# Designing a minibinder for a NifU domain

A lone cysteine sits on a loop in an otherwise helical patch of our target, the NIF system FeS cluster assembly NifU N-terminal domain-containing protein from Mycoplasmopsis pullorum. All structures and outcomes here are computed predictions, not measurements.

Target sequence: MHFNPNQAREIIMNNYSYVLKNKTILNQPTTVYSDSCADTLMYEITTQDEHISKIDFNAKGCAIFLASTKILFDLIQNKSFEEALKIIELFQIFVNQQRELNDEELSQISDLWVFYNVKTHLNRVNCALVSANEIKSKLI

Starting binder, 64 residues: NPPLSEEEKKRRREIKEDNEFMMALVLDAIRMGLSKEEIKGIAESFGDRPEERPLKEKIERLLQ

The two are predicted to dock like this:
């Protein structure tokens, strides 16, 4: 599949700016600090019957971290744990370029395709995967 | 200086394309009216490779 860089940048910027301009009230959040001292995630997951009903979060950090967090959390809301874990595993494969995803798999990760080129910078790979790794650890 | 391997040519091309992507992202942020702090968050996504330093310096000048 051809990845359009202009579309990727537009999606990244829209999600990054949304996170910067929209803060959520959190009651008892889980706080995560990445190895980069600039990346901080505070989030709350509401679950029902092994489904993710809602994820609320506030975050600070680089554009890749904020955009990937927003896109991922939007994508996995209202999904079962099994569906969310599948999306996360596909995204990890995609960002690390472990293999190519087919069209069905690319459809499953939705807008996460915008991170198609982060592998050239290991630091960006880490930023793109902070939230995916965190949610995976909570659901298994 | 030895000729560049095909692998090194590919690496340099990928870095150049990535630098262009990141600069375009910074320019988009400026056009959208994001603050200096918000744009700095984009710059912090850059790696530490020598090919990236002139770009980081250019972004810092734009933010002054």
């Amino acid at each position: 599949m051809h990845f359009n860089p202009n579309q990727a940048r537009e999606i990244i910027m829209n999600n990054y700016s949304y996170v910067l301009k929209n803060k959520t009230i959190l009651n008892q959040p889980t706080t995560v600090y990445s190895d980069s001292c600039a990346d901080t995630l505070m989030y709350e997951i509401t679950t029902q019957d092994e489904h993710i009903s809602k994820i609320d979060f506030n975050a600070k950090g680089c554009a890749i971290f904020l955009a990937s967090t927003k896109i991922l959390f939007d994508l996995i809301q209202n999904k079962s744990f099994e569906e969310a874990l599948k999306i996360i595993e596909l995204f990890q494969i995609f960002v690390n370029q472990q293999r190519e995803l087919n069209d069905e798999e690319l459809s499953q990760i939705s807008d996460l395709w915008v991170f198609y080129n982060v592998k050239t910078h290991l630091n960006r790979v880490n930023c793109a995967l902070v939230s995916a790794n965190e949610i995976k650890s909570k659901l298994i | 200086n030895p000729p560049l391997s095909e692998e090194e040519k590919k690496r340099r091309r990928e870095i150049k394309e990535d630098n262009e992507f990141m600069m375009a992202l910074v320019l988009d942020a400026i056009r959208m009216g994001l603050s200096k702090e918000e744009i700095k968050g984009i710059a912090e996504s850059f790696g530490d490779r020598p090919e990236e330093r002139p770009l980081k310096e250019k972004i810092e000048r734009l933010l002054q």

Each design makes substitutions in the running best, initially the starting binder, and is compared with it. Substitutions carry forward only where stated.

## Design 1

Phenylalanine 21 goes to isoleucine, glutamate 38 to leucine and glycine 41 to asparagine. The starting binder has no reliable placement on the target, so their contacts are unknown.

The predicted annotation is affinity-reducing. The variant also lacks a dependable pose, leaving no contacts to explain the loss.

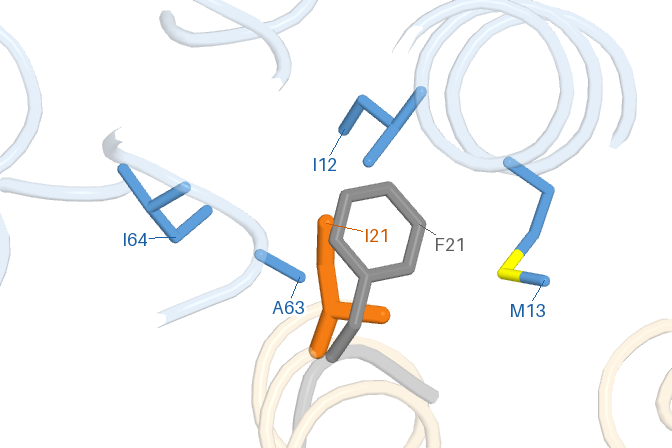
Phenylalanine 21 to isoleucine near target Ile12 and Met13, with the old binder overlaid on the new pose, the old side chain gray, the new one orange and target residues blue. Each close-up shows one of several predicted models, with close polar atoms joined by dashes; only those that persist from model to model count as bonds in the text.

## Design 2

Aspartate 18 goes to alanine and methionine 32 to arginine, both in helix 1 and without established contacts.

Once these are made, the binder is predicted to grip the target far more tightly, and this becomes the running best. A clear pose emerges: binder Ala18 rests against target His121, while binder Arg32 lies along target Met13 and Asn14, hydrogen bonding to the latter. A small side chain may let the histidine approach, and arginine offers both a greasy stem and a polar tip. Either could drive the gain.

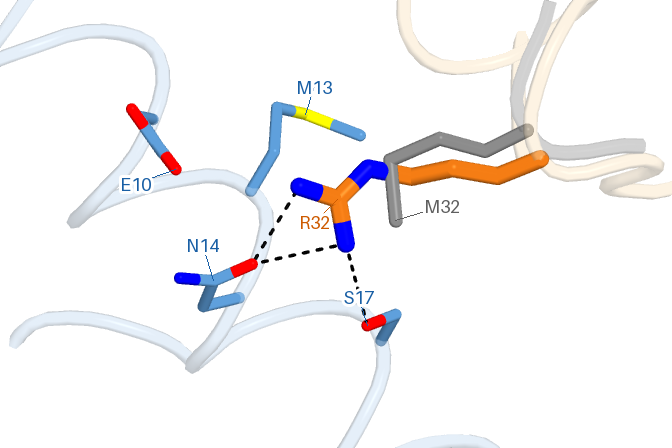
Methionine 32 to arginine beside target Met13 and Asn14.

## Design 3

Leucine 25 goes to alanine and alanine 29 to leucine. The leucine lies against target Arg9 and Met13, and the alanine grazes that methionine.

If these are introduced, binding is expected to weaken sharply. The pose becomes uncertain, perhaps because the pair leaves a gap at 25 and crowds 29.

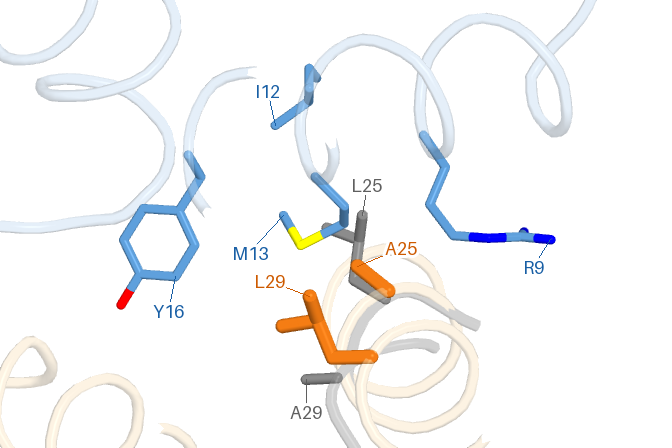
Leucine 25 to alanine and alanine 29 to leucine near target Arg9 and Met13.

## Design 4

Arginine 32 goes to proline and glutamate 52 to leucine. The arginine engages target Met13 and Asn14, while the glutamate, in helix 3, brushes target His121.

Against the running best, predicted binding is judged much worse. No reliable pose remains. Proline cannot supply arginine's hydrogen bond and may distort helix 1.

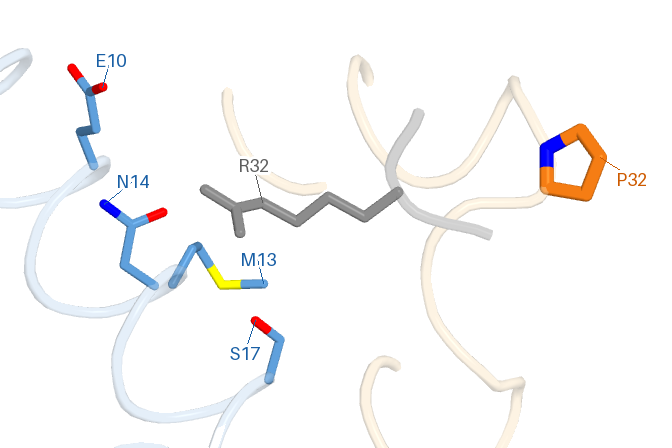
Arginine 32 to proline near target Met13 and Asn14, overlaid on the earlier pose.

## Design 5

Leucine 34 goes to phenylalanine and serine 45 to glutamine. The leucine, in a loop, touches target Tyr16. The serine, in helix 2, meets target Cys62 and Ile64 and hydrogen bonds to the backbone of Ala63 and Ile64.

The pair is predicted to be detrimental to binding. Binder Phe34 spreads across target Met13, Tyr16 and Ser17. Binder Gln45 loses the bond to target Ala63, though its backbone gains one to target Arg124. The added bulk may shift helix 1, where binder Asp28 loses a salt bridge to target Arg9.

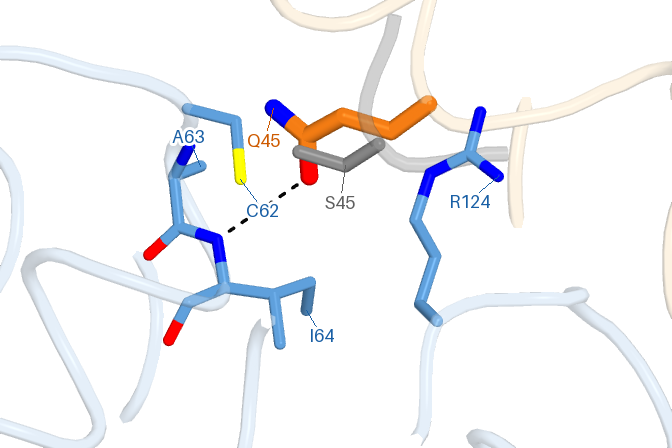
Serine 45 to glutamine beside target Cys62, Ala63, Ile64 and Arg124.

## Design 6

Glutamate 38 goes to aspartate and arginine 49 to valine. The glutamate, in helix 2, touches target Leu20 and bonds through its backbone to target Tyr16. The arginine, in a loop, hydrogen bonds to the backbone of target His121.

After these substitutions, the binder shows a predicted loss in affinity. Binder Asp38 keeps the old contacts, but Val49 only leans on the histidine, and Ala18 loses touch with it. This rearrangement may be the cost, despite a new hydrogen bond from binder Glu52 to the same histidine.

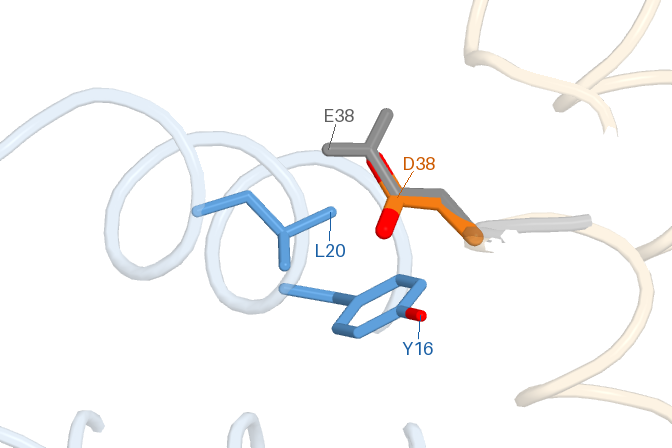
Glutamate 38 to aspartate beside target Tyr16 and Leu20.

## Design 7

Leucine 25 goes to isoleucine and leucine 34 to phenylalanine. The first contacts target Arg9 and Met13, the second target Tyr16.

The predicted annotation is strongly affinity-reducing. Binder Ile25 keeps its partners, while Phe34 leaves the tyrosine for target Met13 and Ser17, and the salt bridge from binder Asp28 disappears. Isoleucine's branch near the backbone or phenylalanine's ring may fit poorly here.

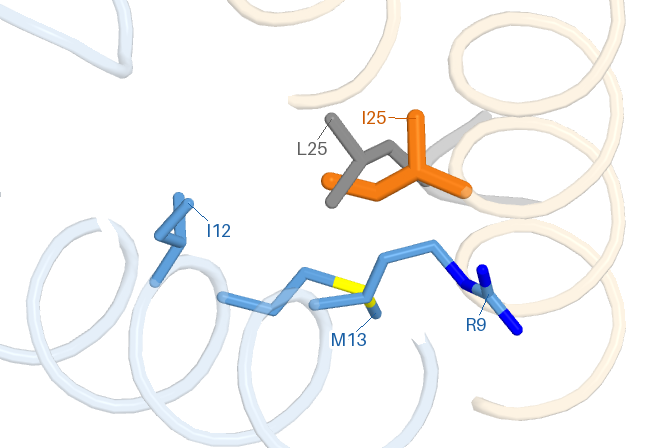
Leucine 25 to isoleucine beside target Arg9 and Met13.

## Design 8

Glutamate 14 goes to asparagine, phenylalanine 21 to methionine and leucine 25 to methionine. The glutamate skims target Thr120 and His121. The phenylalanine covers target Pro5, Ala8, Arg9 and Ile12, and the leucine meets target Arg9 and Met13.

Once these are made, the binder is expected to hold the target more tightly, and all three carry forward. Binder Asn14 packs against target His121 and hydrogen bonds to it. Binder Met25 keeps leucine's partners, while Met21 only grazes target Ile12 and Asn117. The new bond is a plausible reason, though flexible methionines may also help the helix settle.

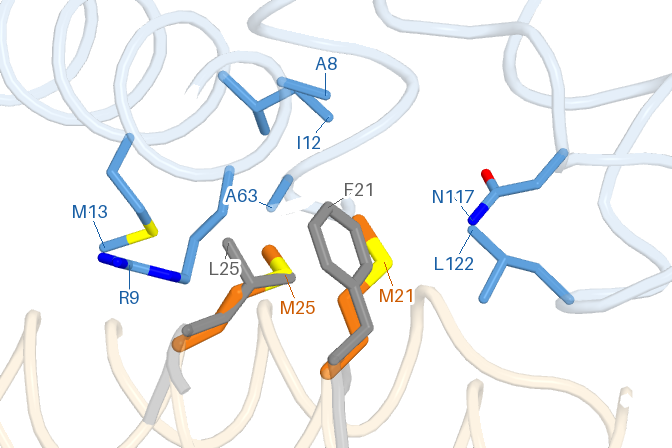
Phenylalanine 21 and leucine 25 to methionine near target Arg9, Ile12, Met13 and Asn117.

## Design 9

Methionine 25 goes to alanine and glutamate 38 to arginine. The former lies on target Arg9 and Met13, the latter by target Tyr16 and Leu20.

With these introduced, modelled binding weakens greatly. The binder has no dependable placement, as in the earlier design with alanine at 25. Lost hydrophobic packing is a likely cause, though the charge reversal may contribute.

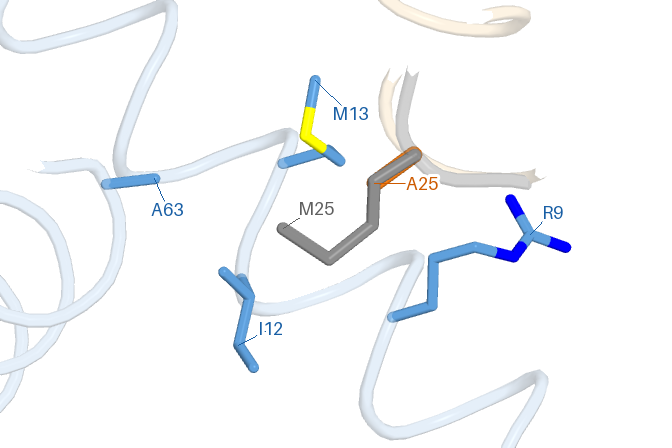
Methionine 25 to alanine near target Arg9 and Met13, overlaid on the earlier pose.

## Design 10

Arginine 32 goes to glutamine and arginine 49 to threonine. The first holds target Met13 and Asn14, the second the backbone of target His121.

The variant's predicted binding is judged far worse. Binder Gln32 bonds to target Ser17 instead, Thr49 finds no lasting partner, and Asp28 and Leu34 lose packing. The shorter side chains seem unable to reach the original partners.

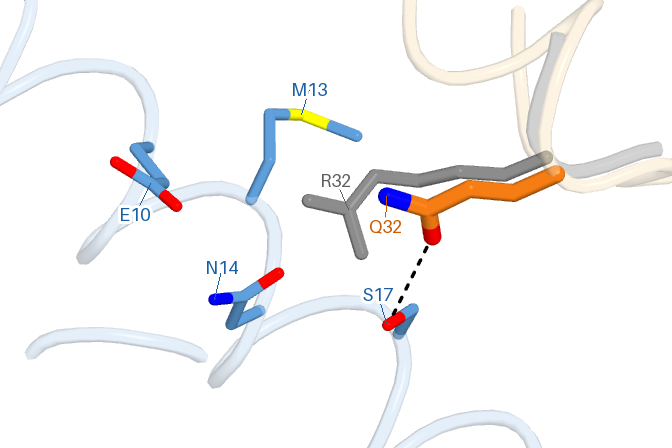
Arginine 32 to glutamine near target Met13, Asn14 and Ser17.

## Design 11

Proline 3 goes to asparagine in the opening loop, and alanine 43 to methionine in helix 2. Neither touches the target consistently.

The pair is predicted to benefit binding and joins the running best. The new residues also stay off the target, and binder Asp28 loses its salt bridge to target Arg9. The contacts do not explain the gain.

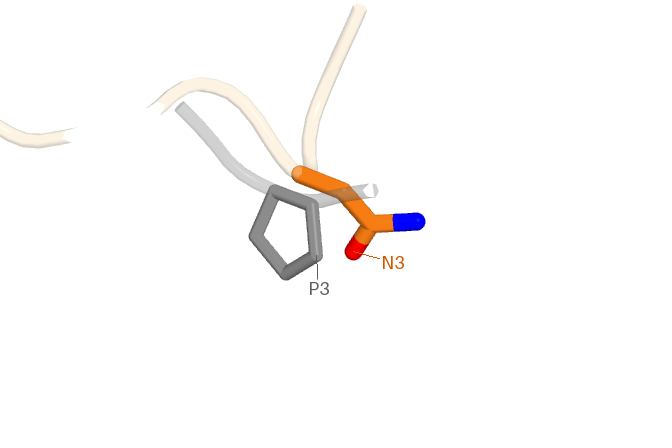
Proline 3 to asparagine, with no target residue close enough to draw.

## Design 12

Asparagine 14 goes to aspartate and alanine 24 to glycine. The asparagine hydrogen bonds to target His121, and the alanine rests on target Arg9.

After these, computed affinity falls below the running best. Binder Asp14 touches the histidine without bonding, and Gly24 hardly reaches the arginine. Losing the amide may matter, and glycine tends to loosen helices.

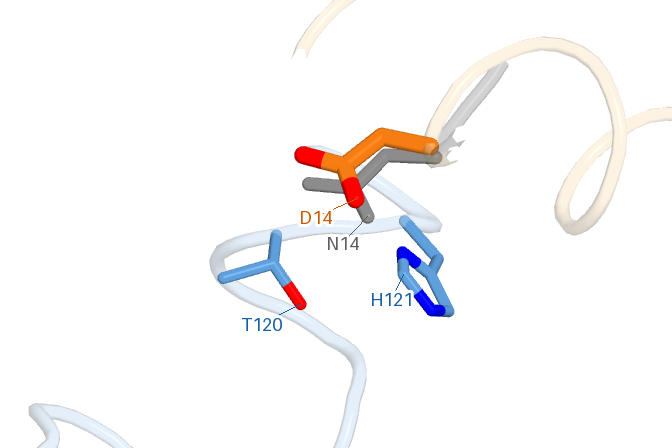
Asparagine 14 to aspartate beside target Thr120 and His121.

## Design 13

Arginine 32 goes to valine and glutamate 44 to aspartate. The arginine engages target Met13 and Asn14, and the glutamate's backbone bonds to target Arg124.

The predicted annotation is affinity-reducing. Binder Asp44 keeps the backbone bond, but Val32 merely brushes target Lys21, and binder Asp28 and Leu34 lose some packing. Valine's short, nonpolar side chain is the likelier cause.

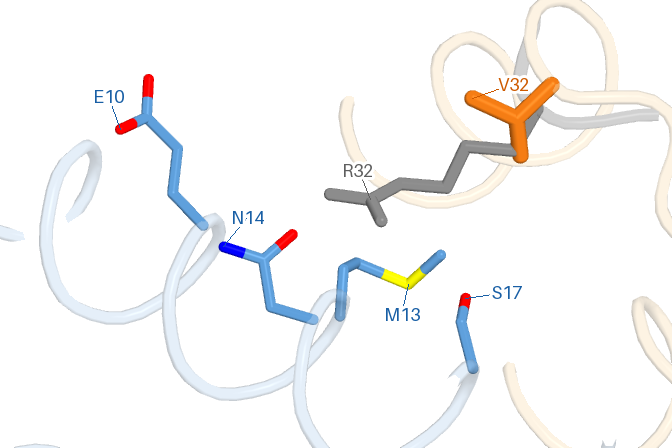
Arginine 32 to valine near target Met13 and Asn14.

## Design 14

Glutamate 38 to aspartate and arginine 49 to valine return on the newer running best. The glutamate still meets target Tyr16 and Leu20, and the arginine the backbone of target His121.

Once they are made, the predicted grip is about as tight as before, and the running best stands. Binder Asp38 keeps its contacts while Val49 has no steady partner. Binder Asn14, absent in design 6, may now secure the histidine and make the arginine less important.

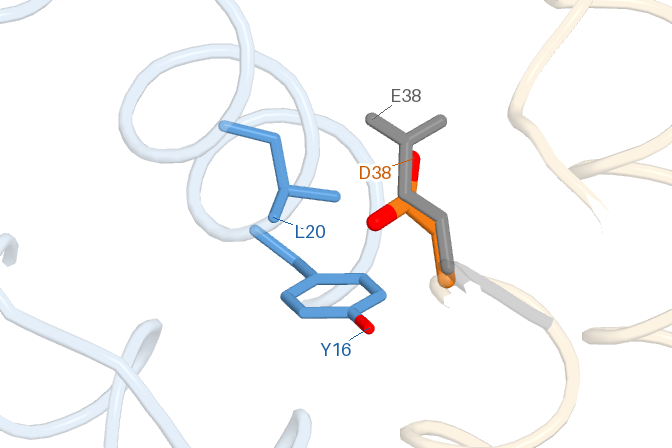
Glutamate 38 to aspartate next to target Tyr16 and Leu20.

## Design 15

Asparagine 14 goes to glutamate, arginine 31 to glutamate and arginine 49 to asparagine. Positions 14 and 49 hydrogen bond to target His121, while 31 has no regular contact.

If these are introduced, binding is expected to weaken severely. Binder Glu14 touches target Thr120 and His121 without bonding, and the other new residues stay clear. Losing both bonds together may be the cause, though the binder also becomes considerably more negative.

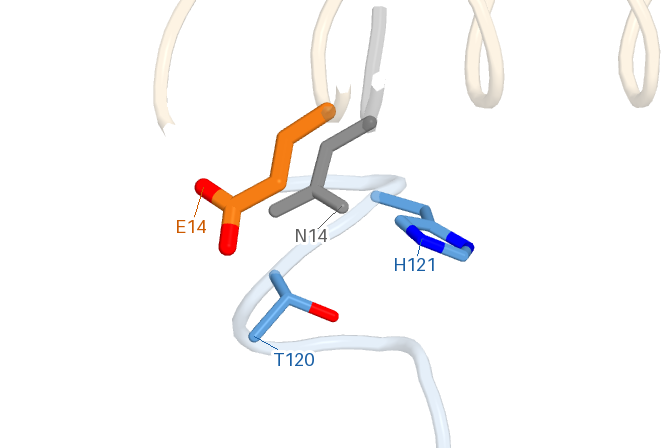
Asparagine 14 to glutamate beside target Thr120 and His121.

## Design 16

Glutamate 17 goes to leucine and leucine 34 to phenylalanine. The glutamate hydrogen bonds to target His121, and the leucine lies against target Tyr16 and Leu20.

Modelled binding is judged worse than the running best. Binder Leu17 only packs against the histidine, and binder Asn14 loses its bond there too. Binder Phe34 trades target Leu20 for Met13 and Ser17. Nonpolar contact seems a poor replacement for those bonds, though the ring may share the blame.

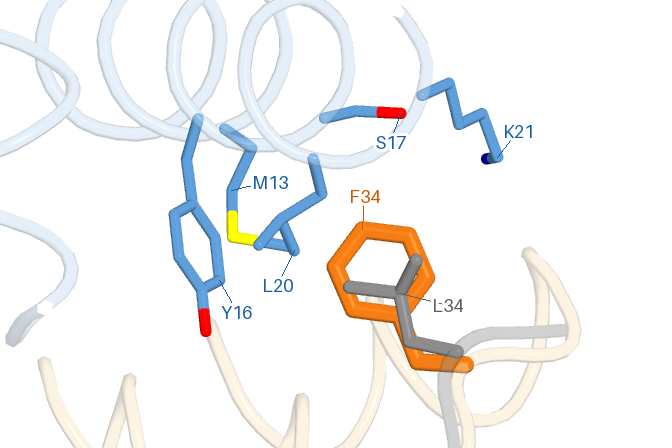
Leucine 34 to phenylalanine near target Met13, Tyr16, Ser17 and Leu20.

## Design 17

Aspartate 28 goes to proline and alanine 29 to methionine. The aspartate rests on target Met13, which the alanine lightly touches.

The pair is predicted to be highly detrimental. Binder Met29 reaches target Met13 and Tyr16, but Pro28 loses contact. Binder Asn14, Ala18 and Met25 also lose interactions, suggesting that proline or the added bulk displaces helix 1.

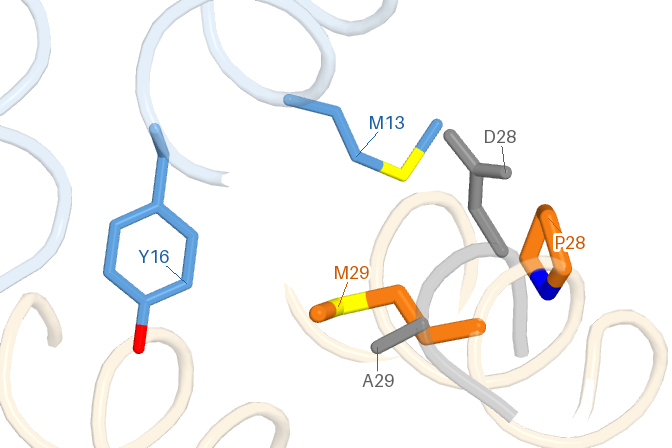
Aspartate 28 to proline and alanine 29 to methionine near target Met13 and Tyr16.

## Design 18

Glutamate 17 goes to glutamine, alanine 29 to tyrosine and arginine 32 to glutamate. The glutamate bonds to target His121, the alanine skims target Met13, and the arginine engages target Met13 and Asn14.

After these, the binder shows a large predicted loss in affinity. Its placement becomes uncertain. Tyrosine may crowd the interface, and a negative charge at 32 may be repelled by target Glu10.

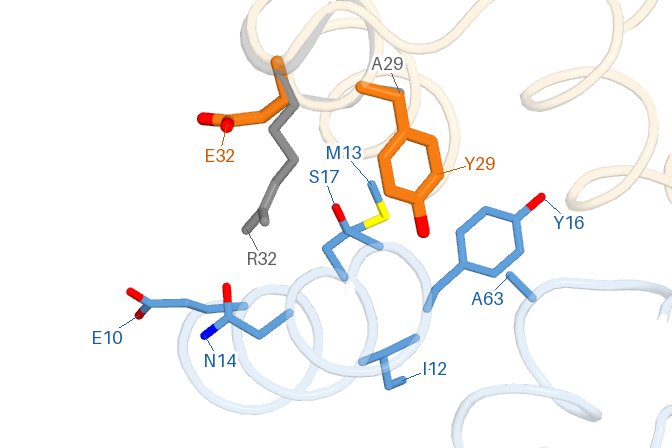
Arginine 32 to glutamate and alanine 29 to tyrosine near target Glu10, Met13 and Asn14, overlaid on the earlier pose.

## Design 19

Arginine 32 goes to histidine and glutamate 38 to lysine. The arginine contacts target Met13 and Asn14, the glutamate target Tyr16 and Leu20.

The predicted annotation is strongly affinity-reducing. No reliable pose is found. Histidine lacks arginine's reach, and lysine reverses the charge at 38, so either could be responsible.

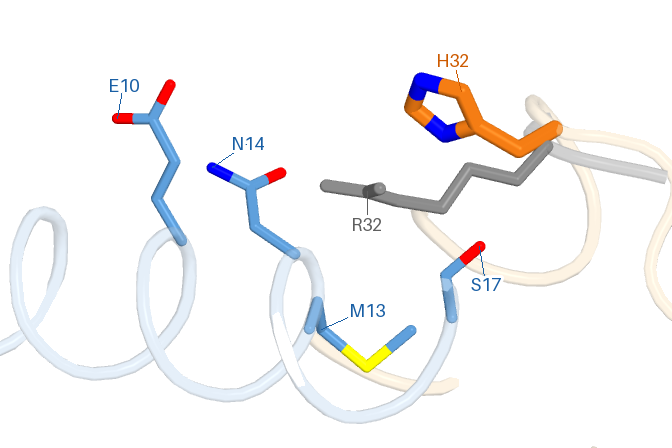
Arginine 32 to histidine near target Met13 and Asn14, overlaid on the earlier pose.

## What this target wants

The overall best is design 11, which accumulates the substitutions of designs 2, 8 and 11. It has a confidently modelled interface and is predicted to bind far better than the start.

Final binder: NPNLSEEEKKRRRNIKEANEMMMAMVLDAIRRGLSKEEIKGIMESFGDRPEERPLKEKIERLLQ

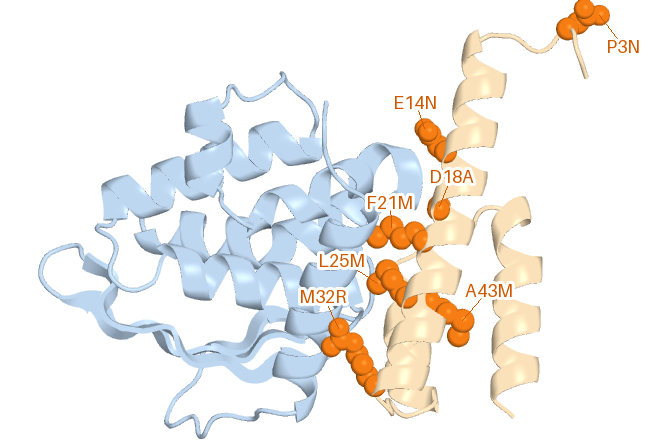
The final complex, with the target pale blue, the binder pale orange and side chains that differ from the start as orange spheres.

The predictions favor a binder helix held at two places. At target His121, they favor hydrogen-bonding side chains, asparagine at 14 and glutamate at 17, beside a small alanine at 18. Binder Arg49 adds a bond to the histidine's backbone but appears replaceable in some contexts. Along target Arg9, Met13 and Asn14, they favor a long hydrophobic residue such as methionine at 25, alanine at 24 and 29, and arginine at 32. Every design replacing that arginine is predicted to bind worse.

Beyond helix 1, the favored design places leucine at 34 and an acidic residue at 38 against target Tyr16 and Leu20. A compact serine at 45 bonds to the backbone beside target Cys62, and the binder backbone at 44 and 46 meets target Arg124.

The predictions disfavor proline in this stretch of helix 1, alanine or isoleucine at 25, bulk at 29, phenylalanine at 34, acids at 14 and positive charge at 38. Every design combines substitutions, so these preferences remain inferences.